Minibinder design against FdhD

The target was the archaeal sulfur carrier protein FdhD, or possibly one domain of it.

Target sequence: MVERPIHRLVDGNVKPEFDDLAEESIVTLYSNGEIVVKLLATPLDLEDLAIGHIRCEGRGHVESLTLDGHDLHLNGNFVNRPTGDLLTAACGACTTGDIEQPLDLVSRTICLESDIGKMIDSMKEEQLLFSSTGGVHAAAVFNQNGDLLVVREDIGRHNAFDKAIGASVRGQFDAKILVLSSRIGWELVAKGVRSGVELIIAVGAISSAAEALARSSGITLVGFAASKNPAIIGDLSRIIDKPSSSG

Starting binder sequence: MEFDADRFSEKIVAIAERALEKGLPITLSREEDGGDVTYVLTDGDGEEFYFRDEQIADFSDKEIDEFVREFA

The two are predicted to dock like this:
Amino acid sequence: MVERPIHRLVDGNVKPEFDDLAEESIVTLYSNGEIVVKLLATPLDLEDLAIGHIRCEGRGHVESLTLDGHDLHLNGNFVNRPTGDLLTAACGACTTGDIEQPLDLVSRTICLESDIGKMIDSMKEEQLLFSSTGGVHAAAVFNQNGDLLVVREDIGRHNAFDKAIGASVRGQFDAKILVLSSRIGWELVAKGVRSGVELIIAVGAISSAAEALARSSGITLVGFAASKNPAIIGDLSRIIDKPSSSG
Amino acid sequence: MEFDADRFSEKIVAIAERALEKGLPITLSREEDGGDVTYVLTDGDGEEFYFRDEQIADFSDKEIDEFVREFA
């Protein structure tokens, strides 16, 4: 995170203000000296970003890596996917083009035994970049008891997701329950399916394309998760129905 | 974005107004089927997000701002 002075108009008056701006940088992943992908990302947790991106995009597994500035040199067993749509995306955003991948059924190993509202609050308490800048997204991994395992942040919601998965790989814990500060589009569900996520809980909305993929893959989605009337899609058995819950 | 305030709840109106103020490339529309009202927000990439009034009924002004920012 880089701090820069800015000026803001407040109550009709110009006031000098020092504000933490979310930094973005081009991050390049290499394999065997060749570019795998370029990502526009917040330049933090870059090892997590690289590992998570490879896993979430279904490219394989990273065995080792070296970080040199914003360049990551990866070793592992990778496949090149046709990702022409990714070349047109900014900030790691997905496109609406035809992205083909094998559809795997998601495992059914968890049942959430915690209050979703408390989990969202726990993630928000650890969103250090958002509290400083307001311009970043977060993804958090929880266990089924509602214990927070990791929070990752990025200017792009897809990068934050990748970082959270990468952190779970590096930390050697399962990423089966994610909480997102963002909306859930098709690409985030696809990333979840590819990486073995069973439950995605989001503060924001769920797209119709994400809903369709959730129903076909068996992943559970919760949207508007801080609302008294959340949207719950897919396999409902992963969420224990609790009395007097209004959320 | 085409808007008819008489057909939308207060929270939807607030969302639409903030999206217009920010010049966001979104479309907000209303669908009705059998007395059920569903809103469809289409983002700049054409992805569609479906929701209903009860899901946003308790949004604060801050939560509306955060919701709208997701489509910037």

All structures and binding effects here are model predictions, and experiments might show something different.

The first candidate carried Y50P, in the binder's third strand, where the tyrosine had rested against target S208. Swapping in Y50P was predicted to make a stronger binder, and this became the current lead. The proline lay against target S207 instead. Binder F49 also reached target G185, and binder D43 gained a salt bridge with target R157, although binder E70 lost a hydrogen bond to target H137. Proline restricts the backbone, and it may have held the strand in a shape that suited the target's loop.

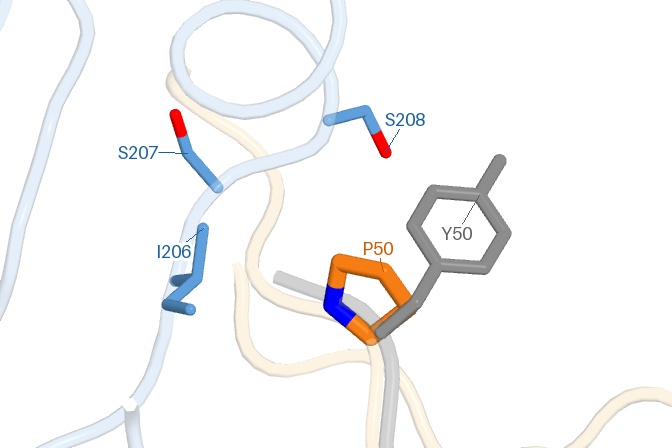
Y50P beside target I206, S207 and S208, with the old side chain in gray, the new one in orange and target residues in blue. Each close-up shows one of several predicted models, with close polar atoms joined by dashes; the description keeps to bonds found in a majority of the models.

The next substitution, E47R, was in the same strand. The glutamate had touched target G185 and S207 and made hydrogen bonds to S207 and the backbone of W186. Next to the current lead, the E47R variant was predicted to bind far worse. No reliable bound arrangement emerged, so its contacts could not be read. A carboxylate can accept hydrogen bonds from backbone amides and serine, and arginine probably failed to fill that role while bringing positive charge near target R183.

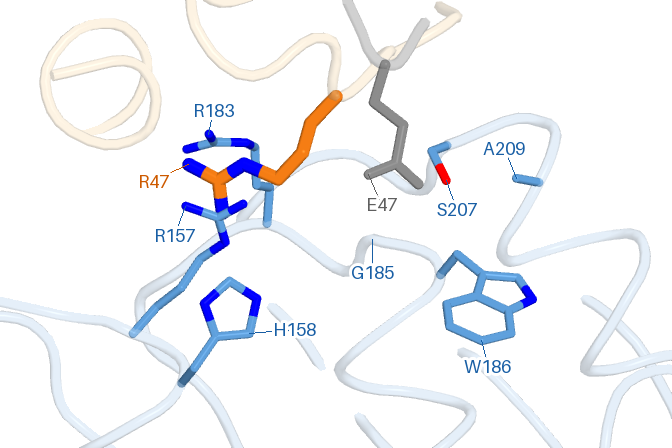
E47R overlaid on the earlier design's pose, with target R183, G185, W186 and S207.

F49L changed a third-strand phenylalanine that had spread across target R183, G185, A205, I206 and S207. The thing to know about F49L was that it greatly weakened the predicted interaction. Leucine still reached R183, A205 and S207 but lost G185 and I206. The binder moved, and its E47 also came away from target G185. A broad, flat ring seemed to cover this patch in a way that a smaller, branched side chain could not.

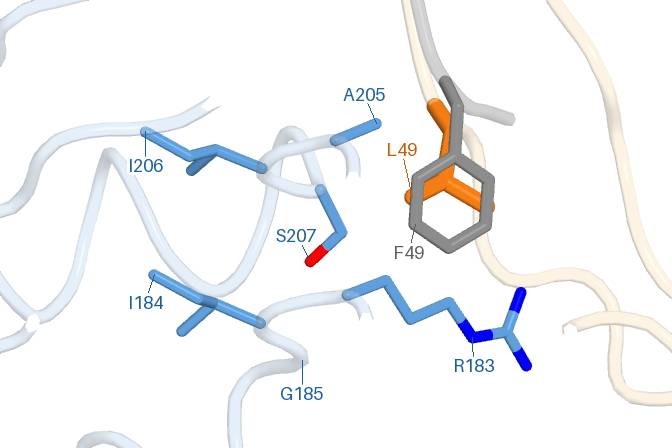
F49L against target R183, G185, A205, I206 and S207.

E48Y replaced the neighboring glutamate, whose contact had been a hydrogen bond between its backbone and that of target S208. Swapping in E48Y gave a weaker binder in the prediction. The backbone bond survived, but binder D58 lost hydrogen bonds to target S227 and K228, and binder E66 lost a salt bridge with target K124. The unchanged contact at position 48 did not explain those losses.

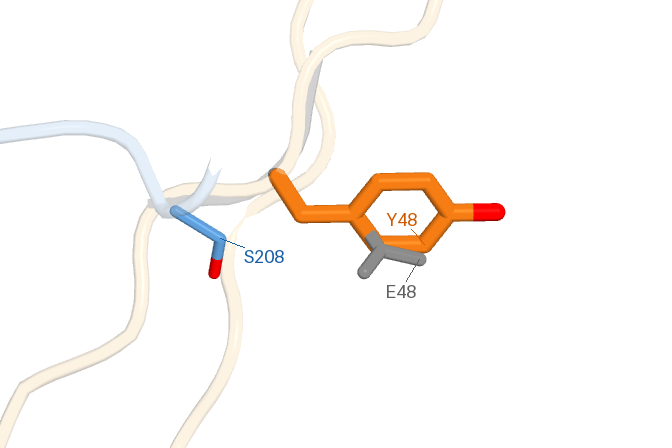
E48Y next to target S208.

D58N/E70M removed two acidic groups. Binder D58, in a loop, had hydrogen bonded to target S227 and the K228 backbone. Binder E70, in the third helix, had touched target H137 and S182 and held R183 through a salt bridge and hydrogen bonds. Compared with the current lead, this variant was expected to bind worse. The binder shifted, and N58 only grazed K228. M70 lay against target S182, V203 and G204 and kept a backbone hydrogen bond to R183, without the salt bridge. Lost polar contacts may have been the cost, but the two substitutions could not be judged separately.

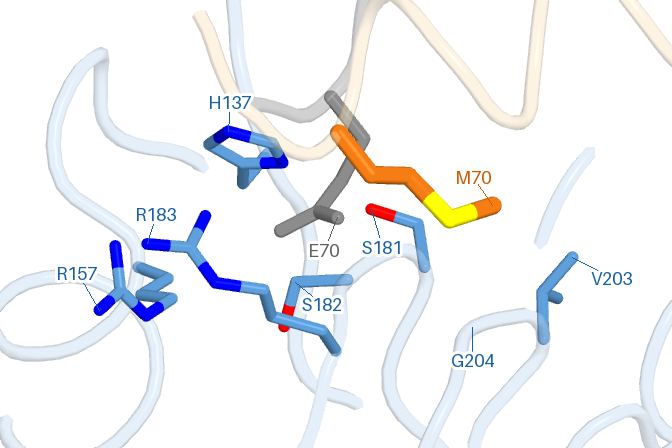
E70M among target H137, S182, R183, V203 and G204.

F51Y added a hydroxyl to a third-strand ring that had leaned on target F224. Its main predicted effect was a much weaker interaction. The tyrosine touched target A205 as well as F224, but the binder settled differently, parting its F49 from target G185 and its P50 from target S207. New polar contacts, including a salt bridge from binder D45 to target R157, did not make up for this. The hydroxyl was probably hard to accommodate in a snug, nonpolar spot.

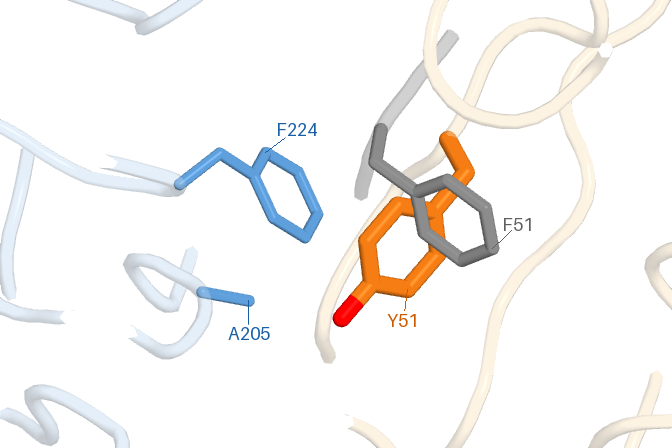
F51Y beside target A205 and F224.

D58Y/F71Y placed tyrosines at the loop aspartate that bonded to target S227 and K228 and at a third-helix phenylalanine lying against target R183. Swapping in the pair left a much weaker binder, according to the model. Y58 found no lasting contact, while Y71 stayed on R183. The binder was displaced, with its F49, P50 and F51 losing target G185, S207 and F224, respectively. Disturbance of that strand was a likely cause, though either tyrosine could have started it.

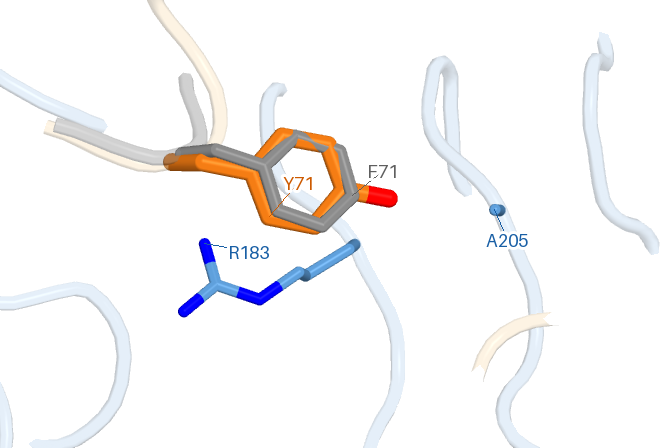
F71Y with target R183 and A205.

E48P/E54I altered the strand residue paired with the backbone of target S208, along with a second-helix glutamate that had touched target N229 and bonded to it through its own backbone. Next to the current lead, the computed binding of this variant was far worse. The model could not place it on the target with confidence. Proline has no amide hydrogen and may have broken the pairing with S208, but a contribution from E54I could not be excluded.

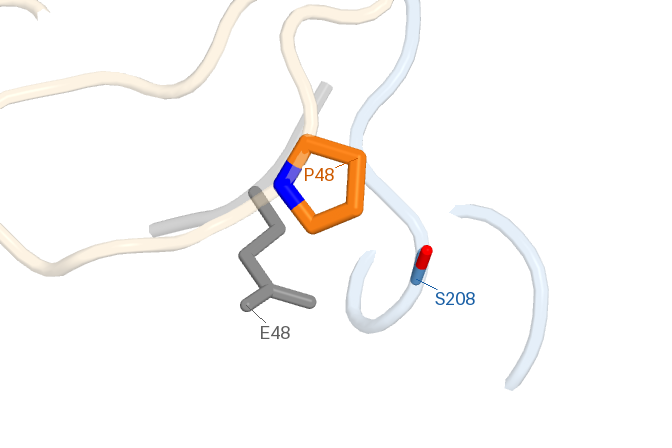
E48P overlaid on the earlier design's pose, near target S208.

E70A/F71L trimmed two residues at the end of the third helix. Binder E70 had contacted target H137 and S182 and formed a salt bridge with R183, and binder F71 had rested on that same arginine. The thing to know about this pair was that it strengthened the predicted interaction, making it the current lead, with Y50P retained. A70 touched S182, and both new residues hydrogen bonded to R183 through their backbones. As the binder repositioned, its F67 reached target G204 and A205 and its A72 backbone bonded to target R157, while its D43 lost the salt bridge to R157. Smaller side chains plausibly let the helix end sit closer, though neither substitution was tested alone. The salt bridge from position 70 was evidently dispensable in this setting.

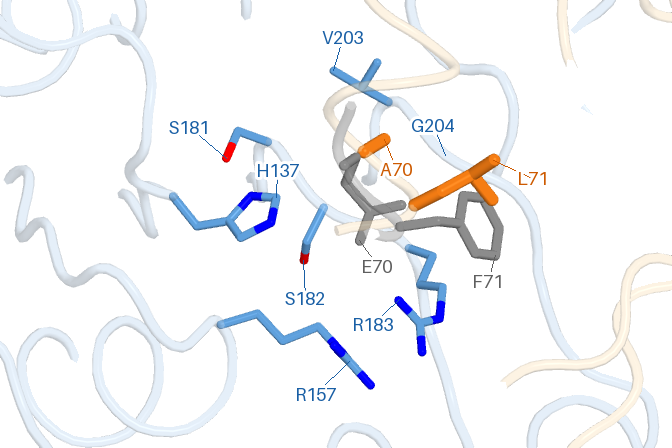
E70A/F71L with target H137, R157, S182, R183, V203 and G204.

F49A returned to the strand ring covering target R183, G185 and A205 through S207. Swapping in F49A was predicted to leave a far weaker binder. Alanine made only glancing contact with target A205 through S208, and gains at binder Q55, I56 and D58 did not compensate. As with leucine, the likely problem was that part of the patch went uncovered.

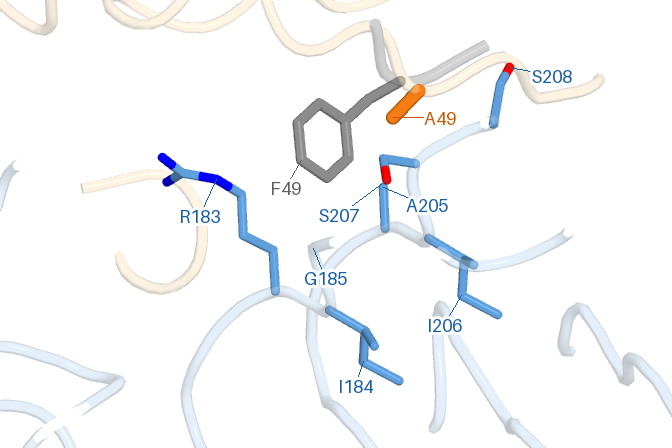
F49A near target R183, G185 and A205 through S208.

Q55D/R69F changed a second-helix glutamine that touched target F224 and a third-helix arginine that touched target F130. This variant and the current lead were predicted to bind about equally well, and the substitutions were not kept. D55 stayed against F224, and F69 extended from F130 to target G135, V136 and H137. Backbone hydrogen bonds from binder E54 to target N229 and from binder A72 to target R157 disappeared, perhaps offsetting the wider contact.

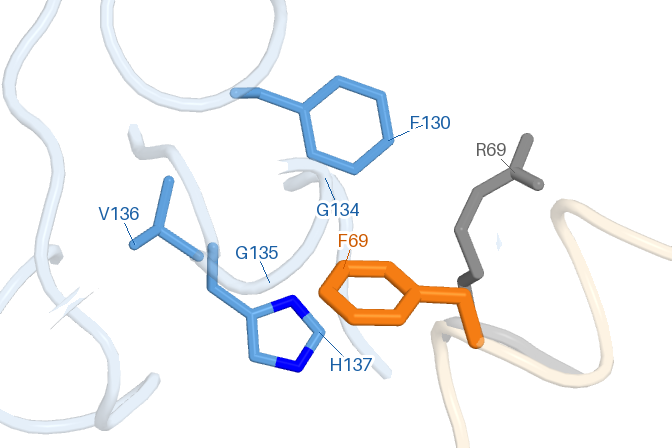
R69F alongside target F130, G135, V136 and H137.

D43N neutralized a second-strand aspartate that had formed a salt bridge with target R183. The substitution sharply weakened the modelled interaction. Asparagine hardly met R183. Binder E47 took up a salt bridge with that arginine and gave up its contacts with target G185, W186 and S207. Since asparagine is about the size of aspartate, the charge probably mattered, both for pairing with R183 and for leaving E47 free to occupy its own site.

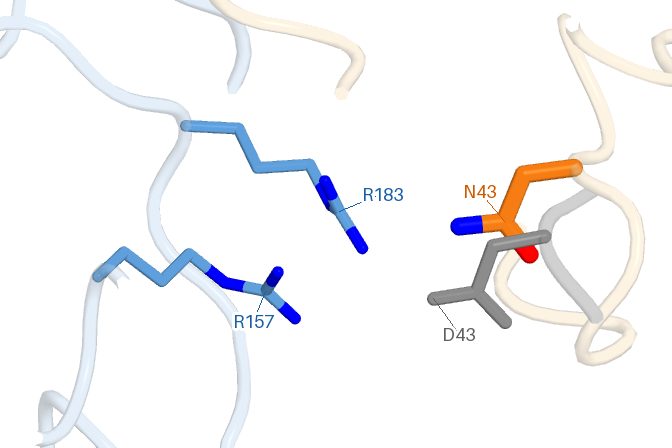
D43N near target R157 and R183.

L24V/A72Q combined a loop leucine that had no persistent target contact with the binder's terminal alanine, whose backbone had hydrogen bonded to target H137, R157 and R183. Swapping in these two produced a weaker predicted binder. V24 remained off the interface, Q72 kept only the bond to R157, and binder F67 lost target G204. The larger terminal side chain may have unseated the chain end, although an effect of L24V on the binder's fold was also possible.

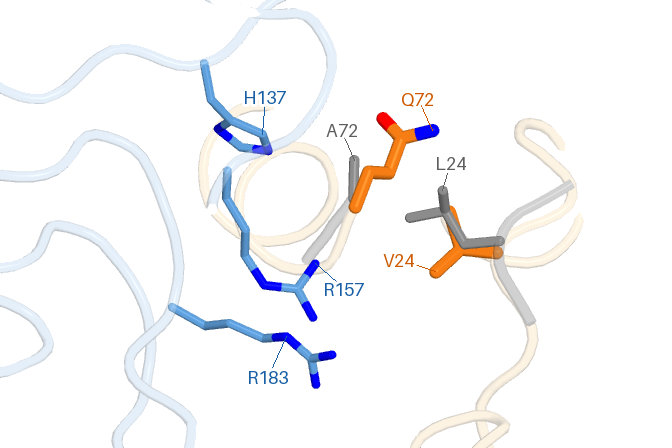
A72Q/L24V, shown with target H137, R157 and R183.

E47A/A70I replaced the strand glutamate bonded to target W186 and S207, and the helix alanine that touched target S182 and paired with the backbone of R183. Next to the current lead, this variant was computed to bind far worse. A47 had no stable contact. I70 lay against target S182, R183 and V203 but lacked the backbone bond, and binder F49 and F67 lost target G185 and G204, respectively. Removing the carboxylate was a likely cause, consistent with E47R, and the bulk of isoleucine may have added to the damage.

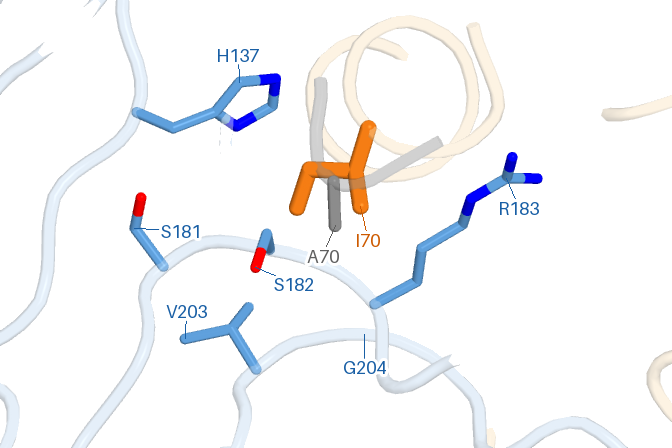
A70I among target S182, R183, V203 and G204.

F49I/F67W changed both the strand ring over target R183, G185 and A205 through S207 and a third-helix ring that touched target G204, A205 and F224. The thing to know about this pair was that the predicted interaction became much weaker. W67 kept the same partners, whereas I49 reached only R183 and S207. The earlier results at position 49 made F49I the likelier cause, without clearing the tryptophan.

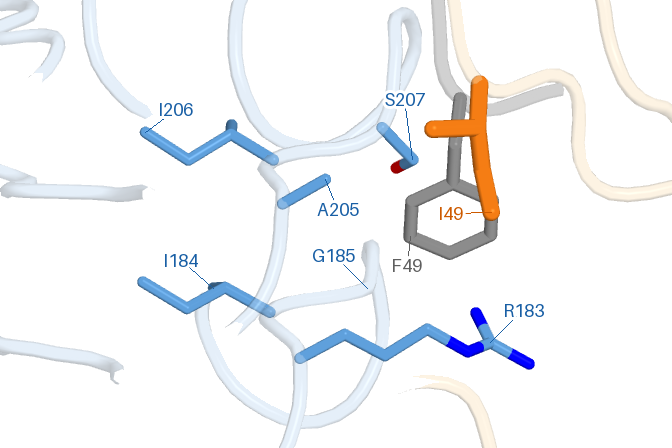
F49I against target R183, G185, A205, I206 and S207.

Q55D/F67Q altered the second-helix glutamine on target F224 and the third-helix phenylalanine on target G204, A205 and F224. Swapping in Q55D/F67Q was predicted to give a stronger binder, which became the current lead. D55 only brushed target N229. Q67 stayed against F224 and hydrogen bonded to the backbone of target V203, while binder F51 gained contact with target A205. Backbone bonds from binder E54 to target N229 and from binder A72 to target R183 were lost. Glutamine may have satisfied an exposed backbone group and left more room for F51. Q55D had also appeared in a neutral pair, which hinted that F67Q supplied the gain, but neither was tested alone.

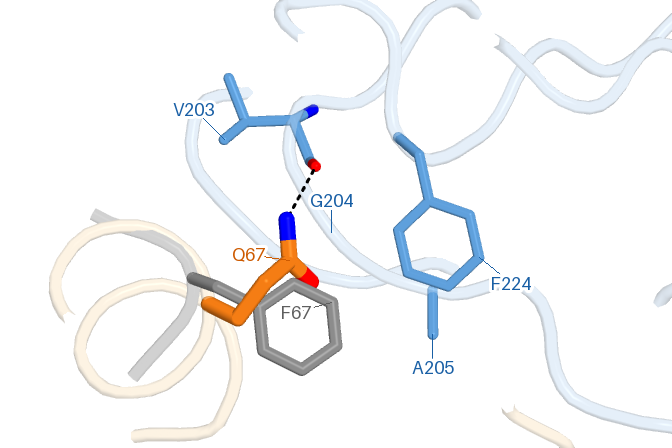
F67Q beside target V203, G204, A205 and F224.

That candidate was the best overall. It carried Y50P/Q55D/F67Q/E70A/F71L, had a confidently modelled interface and was predicted to bind far better than the starting design.

Final binder sequence: MEFDADRFSEKIVAIAERALEKGLPITLSREEDGGDVTYVLTDGDGEEFPFRDEDIADFSDKEIDEQVRALA

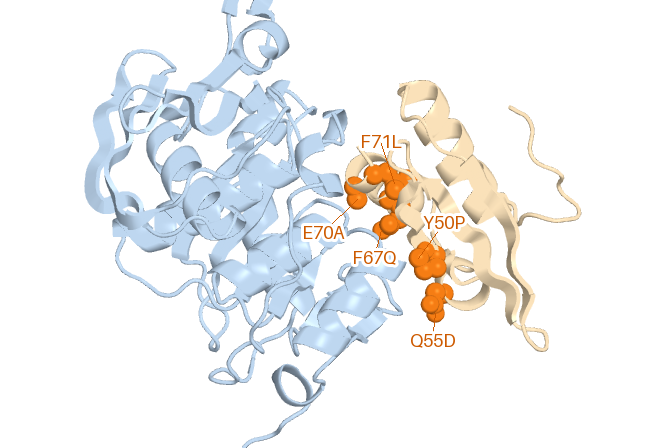
The whole final complex, with the target in pale blue, the binder in pale orange and side chains that differ from the start as orange spheres.

The predictions favored a binder whose third strand lay along the target's A205 to S208 segment. That strand did best with glutamate at 47 to bond with target W186 and S207, a backbone at 48 able to pair with target S208, and proline at 50. It also needed phenylalanine at 49 to cover the patch between target R183 and S207, and phenylalanine at 51 against target A205 and F224. On the adjacent strand, a negative charge at binder position 43 was favored opposite target R183. In the third helix, the preferred combination was glutamine at 67 for the backbone of target V203, followed by alanine at 70, leucine at 71 and alanine at 72, with the chain end bonding through its backbone to target R183 and H137.

The predictions argued against smaller aliphatic residues at binder position 49, tyrosine at 48 or 51, and loss of the acids at 43 or 47. Proline at 48, replacements for D58, and residues larger than alanine substituted at 70 or 72 also appeared only in poorer candidates, though always with a second substitution. Extra contacts at the edge of the interface did not rescue candidates that lost the strand's central ones.